User: What surface does this minibinder cover on its target, the manganese transport regulator from Clostridia?

Target: MKKRMQTDFEEIKETDTQLPSSRREIEEDMLEQICLIANAGAEITVEELGGRMNMSRREVNFYLKQLKTHGYVVREKDTYTGLQGRRAESGIFLTELGKITGEEFQYRHEILTQFLQFVGVSEEKAKEDACRMEHVISEETVQQICNFVDYGNTFERILKQSDLRSWYRPGRYQFLMGIYQIEKTCPRRFAREFKHFSENICLNVTEDESSFELIKREGEASSQNLWYKDPEQGWIQAEERMGNPRIPSGAFKFLTRCQDPIIEGVALIAFTRKGEKPVDWNSRELDVHIWKSEDKGHE

Starting binder: SRLDEILEELEEMLEEFDDPESRSIARLLEFYVERHIFDGDDSVDHEAIRRIINLLRSGKKKEAFELAKDFLRR

Co-folded model of the target and the binder:
């Protein structure tokens, strides 16, 4: 993100595609290490960088020169001496651009590590591979992985089949749900329409599909139609079975974290009167809470 | 109300817990309590909720989750 921004110093900030891949990777890794050292409150020295990166003093200084040329660092001999008191022999400091750029790589590293662990990679290998990946994947790919990590660790199972048949044997499962207003602030408030439904939601799994059935409260009559937003087709009116709307599990994005027994699913829904079509500003969030278990599928 | 007191305690627990399992169980209980407040319904089994909370505070997360699942499926 920051590397694409044009600044008053555009000539100083070059695009990543203009550097050899391995050299750029080493520069980016060094900047990340500098940020880690600075965040720990320690002095940034050539010796520390050499140890962390398994590099000679000459190699470290070569790449520090490249980082300085890009505007990411300054060295004491390029600034007023005495501001920091005793510096290591190097006197290395981050610029604001260097700090922001390094922080972006750290976020990428953390997100990629979490993603790899979700797909089954060990922590040690995930960290190692994330370090390599962050230098070569496109911004679009990183953004989609960031979105996935922010909303769930169900990537492989959901993206491949967009349903829950691989997670649950055929059967009926009782879970929890809420219907929320879409608000900018926390905590979110329940939507008015939630009062027409039980907080219990039924997941139905068959050989052909998996779908959630919203349970209307006994004695409640609603003339409103429920719609859900399909990722590819847009708004689709939910089919009803015995008055209960049904939403395919593929309309949800499922969010999970390693070691979390509860999986949160989120879908966009809307309520309309007969003959009306939903609009985006009428939408609500439907949250479901399901759990990983080897349940037999029914109560 | 007793539900408001339970909700406040759950919010404090969420600030204190670091592990995802305990936090997720507390969030389920918080959701349950919030729904009953939304309905204006104070007929919930407060002792059952308190029992789950006590298990969480004692670090017995698996027992808390099993009890919570049985309680919340009603």
């Amino acid at each position: 993100m920051k590397k694409r921004m044009q600044t008053d110093f555009e000539e100083i900030k070059e695009t990543d595609t203009q550097l050899p891949s391995s050299r750029r990777e080493i520069e980016e890794d060094m900047l990340e290490q500098i940020c880690l050292i600075a965040n720990a409150g320690a002095e940034i020295t050539v010796e520390e960088l050499g140890g962390r990166m398994n590099m000679s003093r000459r190699e470290v200084n070569f790449y520090l020169k490249q980082l300085k040329t890009h505007g990411y660092v300054v060295r004491e001999k390029d600034t007023y001496t005495g501001l920091q008191g005793r510096r290591a022999e190097s006197g290395i400091f981050l610029t604001e651009l260097g700090k922001i750029t390094g922080e972006e790589f750290q976020y990428r590293h953390e997100i990629l590590t979490q993603f790899l662990q979700f797909v089954g990679v060990s922590e040690e290998k995930a960290k190692e591979d994330a370090c390599r990946m962050e230098h070569v994947i496109s911004e679009e790919t990183v953004q989609q992985i960031c979105n996935f990590v922010d909303y769930g660790n169900t990537f492989e199972r959901i993206l491949k089949q967009s349903d829950l048949r691989s997670w649950y044997r055929p059967g009926r499962y009782q879970f929890l749900m809420g219907i929320y207003q879409i608000e900018k602030t926390c905590p979110r408030r329940f939507a008015r329409e939630f009062k027409h439904f039980s907080e219990n939601i039924c997941l139905n799994v068959t050989e052909d599909e998996s779908s959630f059935e919203l349970i209307k409260r006994e004695g409640e009559a609603s003339s409103q139609n429920l719609w859900y937003k399909d990722p590819e087709q847009g708004w689709i009116q939910a089919e009803e079975r015995m008055g209960n709307p049904r939403i395919p599990s593929g309309a949800f994005k499922f969010l999970t974290r390693c070691q979390d027994p509860i999986i949160e699913g989120v879908a966009l829904i809307a309520f309309t009167r007969k003959g009306e079509k939903p609009v985006d500003w009428n939408s609500r969030e439907l949250d479901v809470h399901i759990w990983k278990s080897e349940d037999k599928g029914h109560e | 109300s007793r539900l408001d007191e339970i909700l406040e305690e759950l919010e404090e627990m969420l600030e204190e817990f670091d592990d995802p399992e305990s936090r997720s169980i507390a969030r389920l209980l918080e959701f349950y309590v919030e729904r009953h407040i939304f309905d204006g319904d104070d007929s919930v089994d407060h002792e059952a909720i308190r029992r789950i909370i006590n298990l969480l505070r004692s670090g017995k997360k698996k027992e808390a989750f099993e009890l919570a699942k049985d309680f919340l499926r009603r």

Advisor: The binder's helices 2 and 4 cover a largely hydrophobic surface. The target's L176, P261, I262 and W291 form one patch and its F190 and F194 another, with charged D260, E199 and R217 alongside. All structures and binding changes here are computed, not measured.

User: In the binder, P20 touches target D260, R35 forms a salt bridge with E199, and R73 contacts Q174, W291 and D295. Does P20H+R35E+R73N gain or lose affinity?

Advisor: It loses a great deal of predicted affinity, and no reliable pose emerges. Glutamate facing the target's E199 could turn attraction into repulsion, but the other edits may contribute.

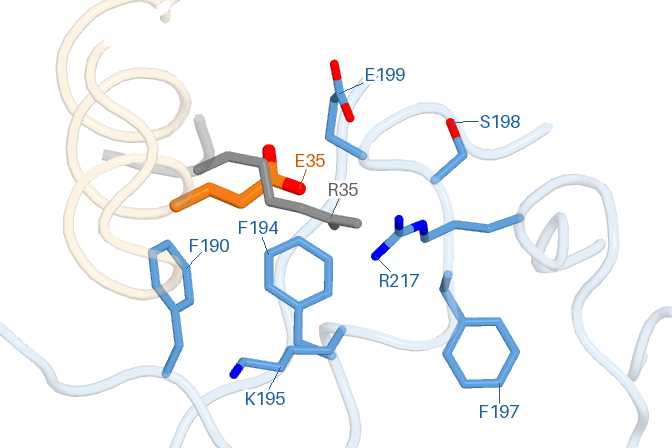
R35E near target F194, E199 and R217, with the old side chain gray, the new one orange and target residues blue. These views use one predicted model apiece and draw its polar contacts as dashes; the discussion ignores those that don't recur across predictions.

User: Binder L28 rests against target I262 and H289. Is L28A harmful or helpful?

Advisor: Very harmful, in the prediction. Alanine reaches only I262, and binder S24 loses its hydrogen bond to target D260. Despite new contacts elsewhere, the small side chain probably leaves the hydrophobic patch underfilled.

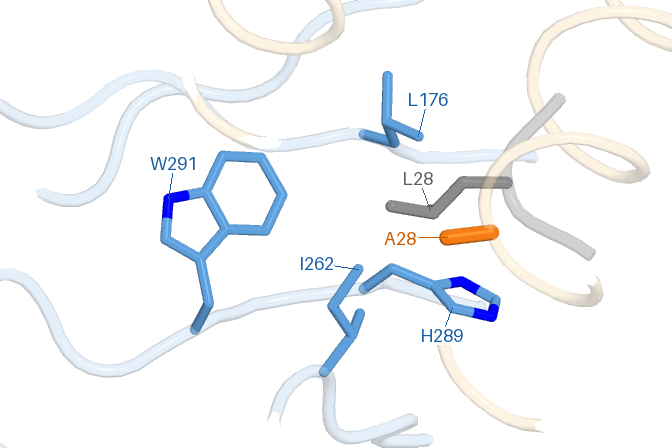
L28A with target L176, I262, H289 and W291.

User: Binder L72 touches target L176. Do I keep or cut L72F?

Advisor: Keep; predicted binding improves, and this mutant becomes the parent sequence, the one to build on and compare against. Phenylalanine still meets L176, which binder L28 and F31 now touch too, while L28 also reaches W291. The larger ring seems to tighten the whole hydrophobic cluster.

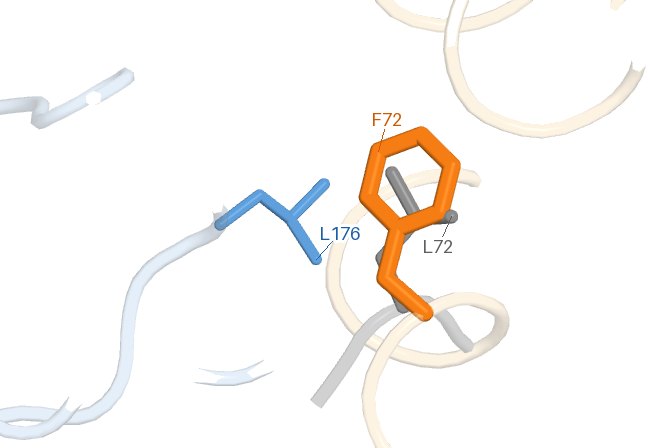
L72F beside target L176.

User: Binder S24 hydrogen-bonds to target D260, R35 pairs with E199, and F65 covers P261, I262 and W291. How does S24K+R35Q+F65V rate?

Advisor: Most likely very harmful to modelled binding, with no dependable pose. Lysine may crowd the serine's site, glutamine cannot form a salt bridge, and valine offers less surface, but these effects cannot be separated.

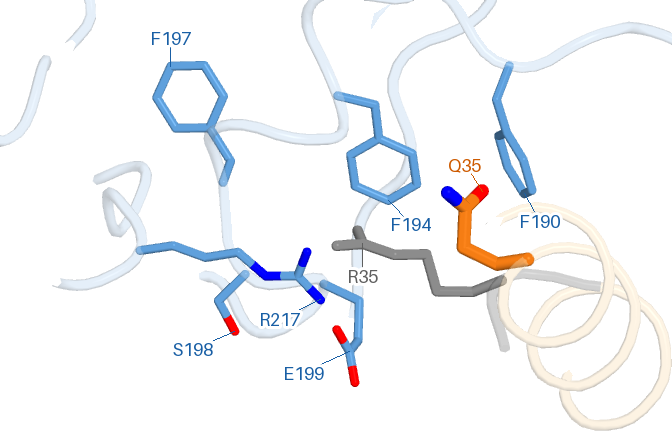
R35Q laid onto the parent's pose, near target F194, E199 and R217.

User: Binder E21 touches target P261 and E34 touches F190, while R35 contacts F194, F197 and E199. Does E21A+E34R+R35K make the binder less effective?

Advisor: No, it is predicted to be more effective, and all three edits enter the parent sequence. A21 retains P261, and R34 adds P187. K35 gives up the salt bridge but lies against F190 and hydrogen-bonds to the backbones of both F194 and F197, while binder H36 bonds to E199. That richer network may explain the gain, though no single edit can claim it.

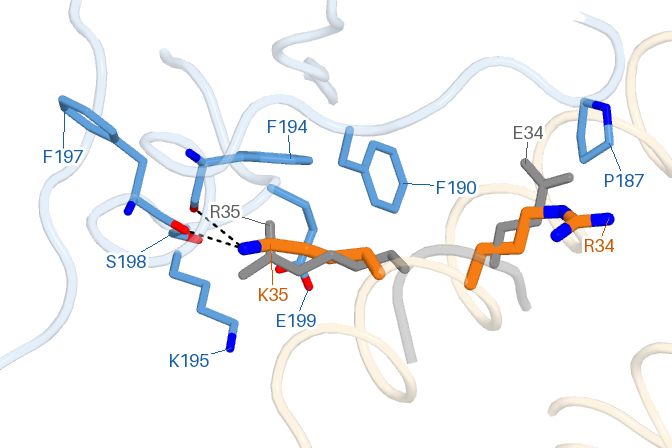
R35K and E34R with target P187, F190, F194, F197 and E199.

User: Binder K35 holds those backbone bonds, F65 covers target P261, I262 and W291, and E66 has no lasting contact. Does affinity rise or fall with K35R+F65Y+E66Q?

Advisor: Predicted affinity falls. R35 regains the E199 salt bridge but drops the F194 backbone bond, and H36 lets go of E199. Y65 loses I262, and Q66 stays uninvolved. The salt bridge apparently cannot offset these losses.

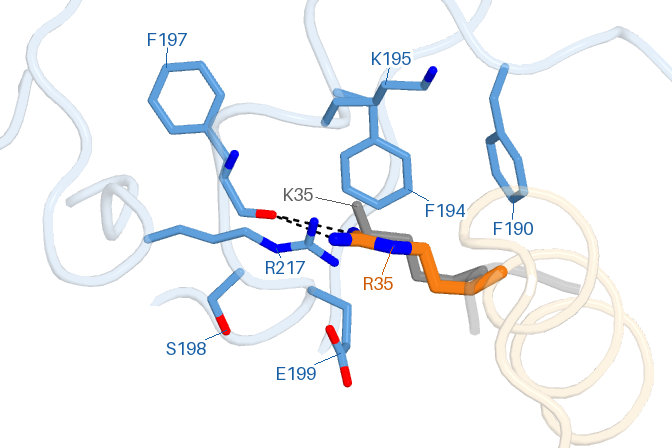
K35R near target F194, F197, E199 and R217.

User: Binder K69 lies against target W291. Does K69D help or harm the complex?

Advisor: It is expected to do great harm. Aspartate still touches W291, but binder L28 loses L176 and F65 loses I262. A short, acidic side chain is plausibly a poorer partner for the tryptophan ring than a long lysine, and it may also destabilize the helix.

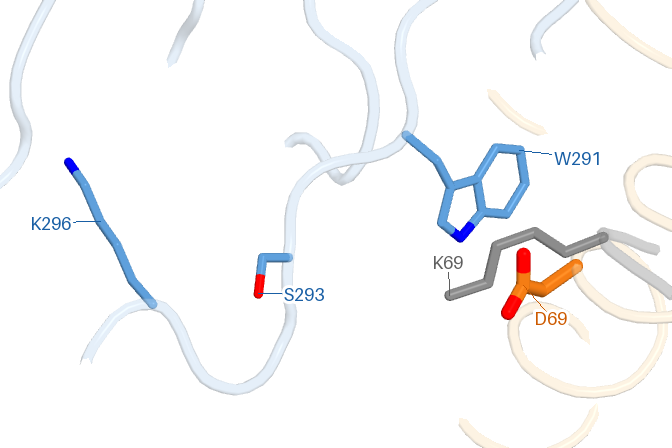
K69D with target W291, S293 and K296.

User: Binder Y32 touches target E199, K62 has no stable partner, and K69 meets W291. What is your call on Y32R+K62F+K69E?

Advisor: Cut; predicted binding worsens. R32 forms a salt bridge with E199, but binder H36 loses its bond there. F62 finds no partner, and E69 keeps W291. An acid at 69 is again a suspect, although it is not isolated here.

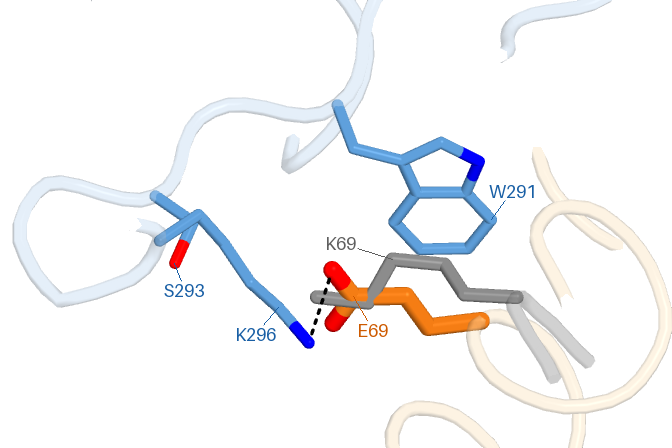
K69E with target W291, S293 and K296.

User: Binder I25 only grazes target I262, F65 covers P261, I262 and W291, and F72 touches L176. How would you rate I25T+F65I+F72L?

Advisor: Harmful to predicted binding, most likely. T25 makes no steady contact and I65 loses I262. L72 still touches L176, but binder L28 no longer does. Undoing the earlier gain at 72 probably accounts for part of the drop.

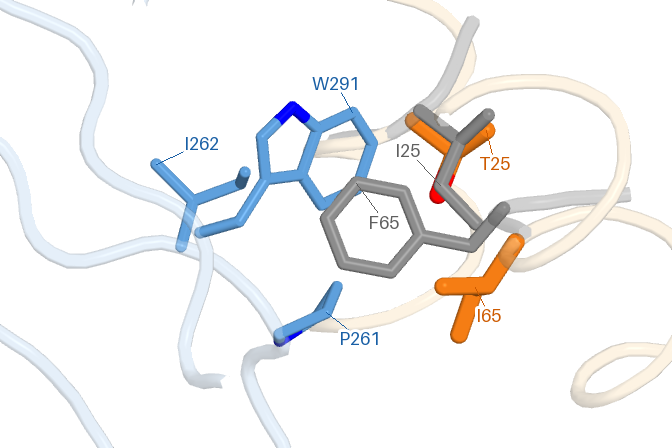
F65I and I25T with target P261, I262 and W291.

User: Binder A21 touches target P261, D39 forms a salt bridge with R217, and K69 meets W291. Is A21V+D39L+K69R a less effective binder?

Advisor: Yes, far less effective in the prediction. V21 and R69 keep the same partners. L39 touches K195 and R217 but cannot pair with their charges, and binder K35 loses its F194 backbone bond. Those lost polar interactions are a plausible cause, though the other edits remain suspects.

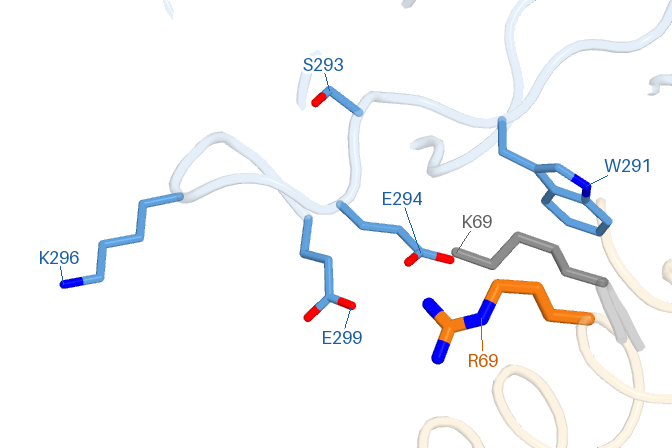
K69R with target W291, S293, E294 and K296.

User: Binder L28 contacts target L176, I262 and H289, D39 pairs with R217, and F72 touches L176. Does L28Q+D39Y+F72M gain or lose affinity?

Advisor: Modelled affinity drops steeply, and the complex has no trustworthy pose. A polar glutamine in the hydrophobic cluster, a missing acid at 39 and a missing ring at 72 could each contribute.

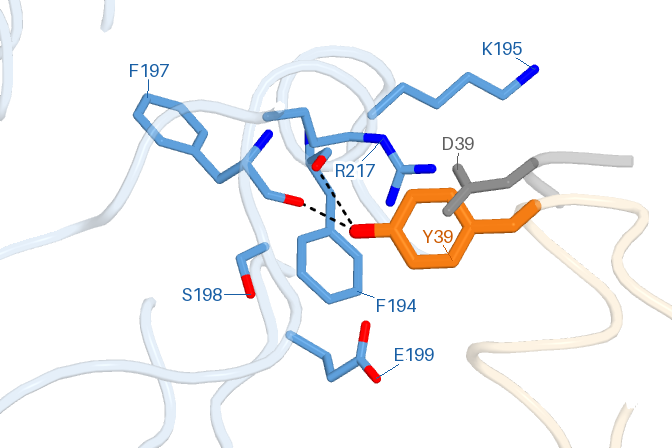
D39Y near target K195, E199 and R217.

User: Besides L28 in that cluster, binder R34 touches target P187 and F190, and F38 rests on F190, F194 and K195. Is L28A+R34W+F38W helpful or harmful?

Advisor: It is predicted to be very harmful. W34 reaches Y180 and R188, and W38 keeps the same partners, but A28 loses L176. Binder S24 also loses its D260 bond, and K35 both backbone bonds. L28A does great damage alone, so the tryptophans cannot be judged separately.

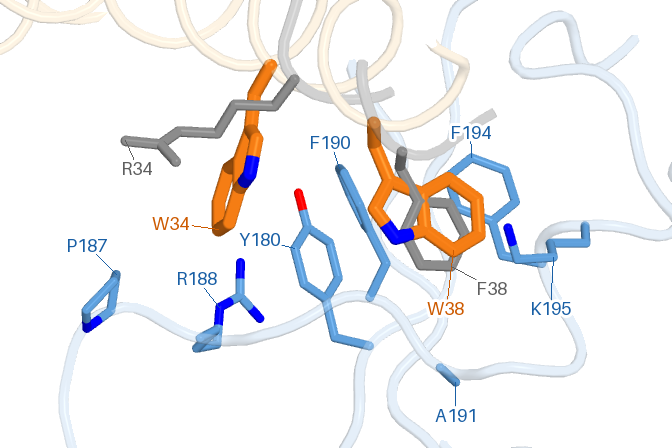
F38W and R34W with target Y180, R188, F190, F194 and K195.

User: Binder L28 touches target L176, I262 and H289, K62 has no steady contact, and F65 spans P261, I262 and W291. Keep or cut L28M+K62F+F65L?

Advisor: Cut; computed binding is much worse. M28 keeps all of leucine's partners and adds W291, F62 remains unengaged, and L65 holds only P261. With gains and losses mixed, the contacts do not explain so large a drop.

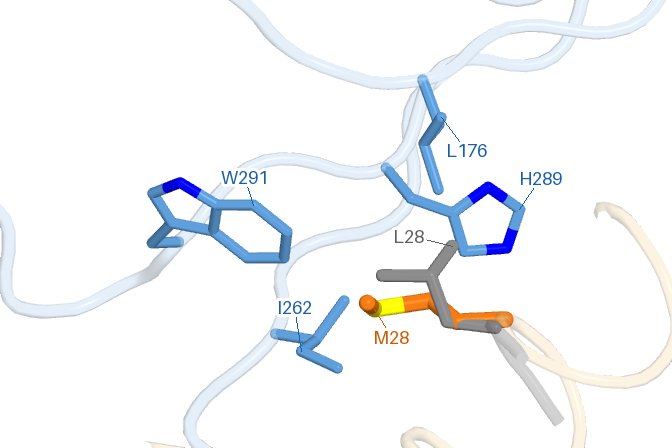
L28M with target L176, I262, H289 and W291.

User: Binder F31 contacts target M177, G178, F190, F194 and E199. F65 spans P261, I262 and W291, and R73 just brushes Q174 and W291. How does F31V+F65L+R73H rate?

Advisor: Beneficial to predicted binding, most likely, so it becomes the parent sequence. V31 touches only L176, L65 holds P261 and I262, and H73 skims Q174. Binder L28 and F72 both gain W291. Smaller side chains may let the helices settle more closely, though no edit is isolated. F65L also appears in the previous mutant, so it does not decide the outcome alone.

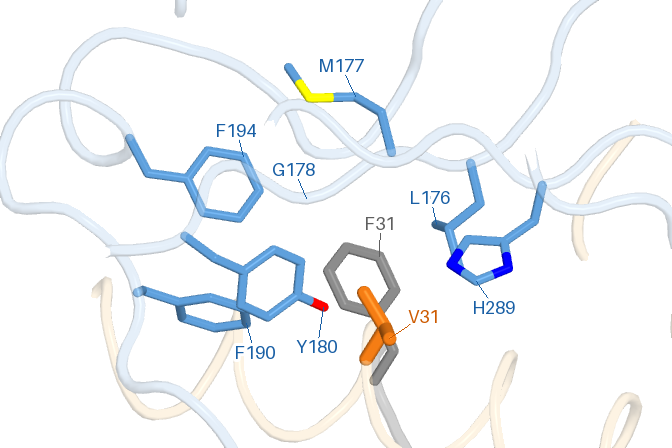
F31V with target L176, M177, G178, F190 and F194.

User: Which design is best overall?

Advisor: That last mutant, which carries E21A+F31V+E34R+R35K+F65L+L72F+R73H. It is predicted to bind far better than the starting binder, with a confidently modelled interface.

Final binder: SRLDEILEELEEMLEEFDDPASRSIARLLEVYVRKHIFDGDDSVDHEAIRRIINLLRSGKKKEALELAKDFFHR

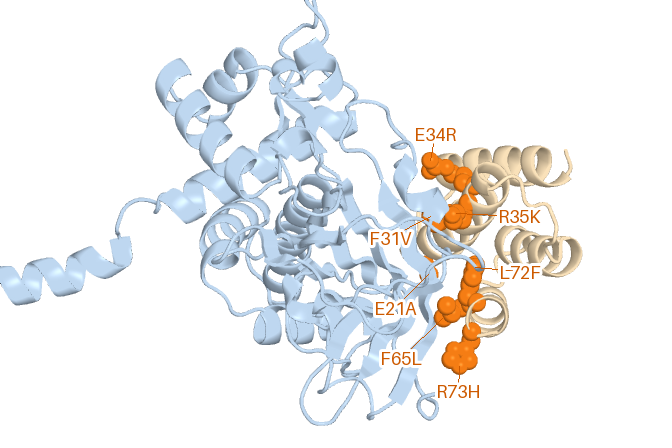
The whole final complex, with the target pale blue, the binder pale orange and side chains that differ from the start as orange spheres.

User: What does this target want from a binder?

Advisor: The predictions favor a closely fitted hydrophobic cluster over the target's L176, I262, H289 and W291. Single edits support leucine at binder position 28, phenylalanine at 72 and lysine at 69. Valine at 31 and leucine at 65 fit in combination, so more bulk is not always better.

Around the target's F190 and F194, the favored design places the binder's R34 and F38, with K35 hydrogen-bonding to the target backbone. Binder S24, H36 and D39 supply polar contacts to target D260, E199 and R217, respectively. These preferences are less certain, because none is tested alone.

The predictions argue most directly against alanine at 28 and aspartate at 69. Combinations that put a polar residue at 28, an acid at 35 or 69, or an uncharged residue at 39 also fare poorly. A new contact or salt bridge seems worth little if it disturbs the packing and hydrogen bonds around it.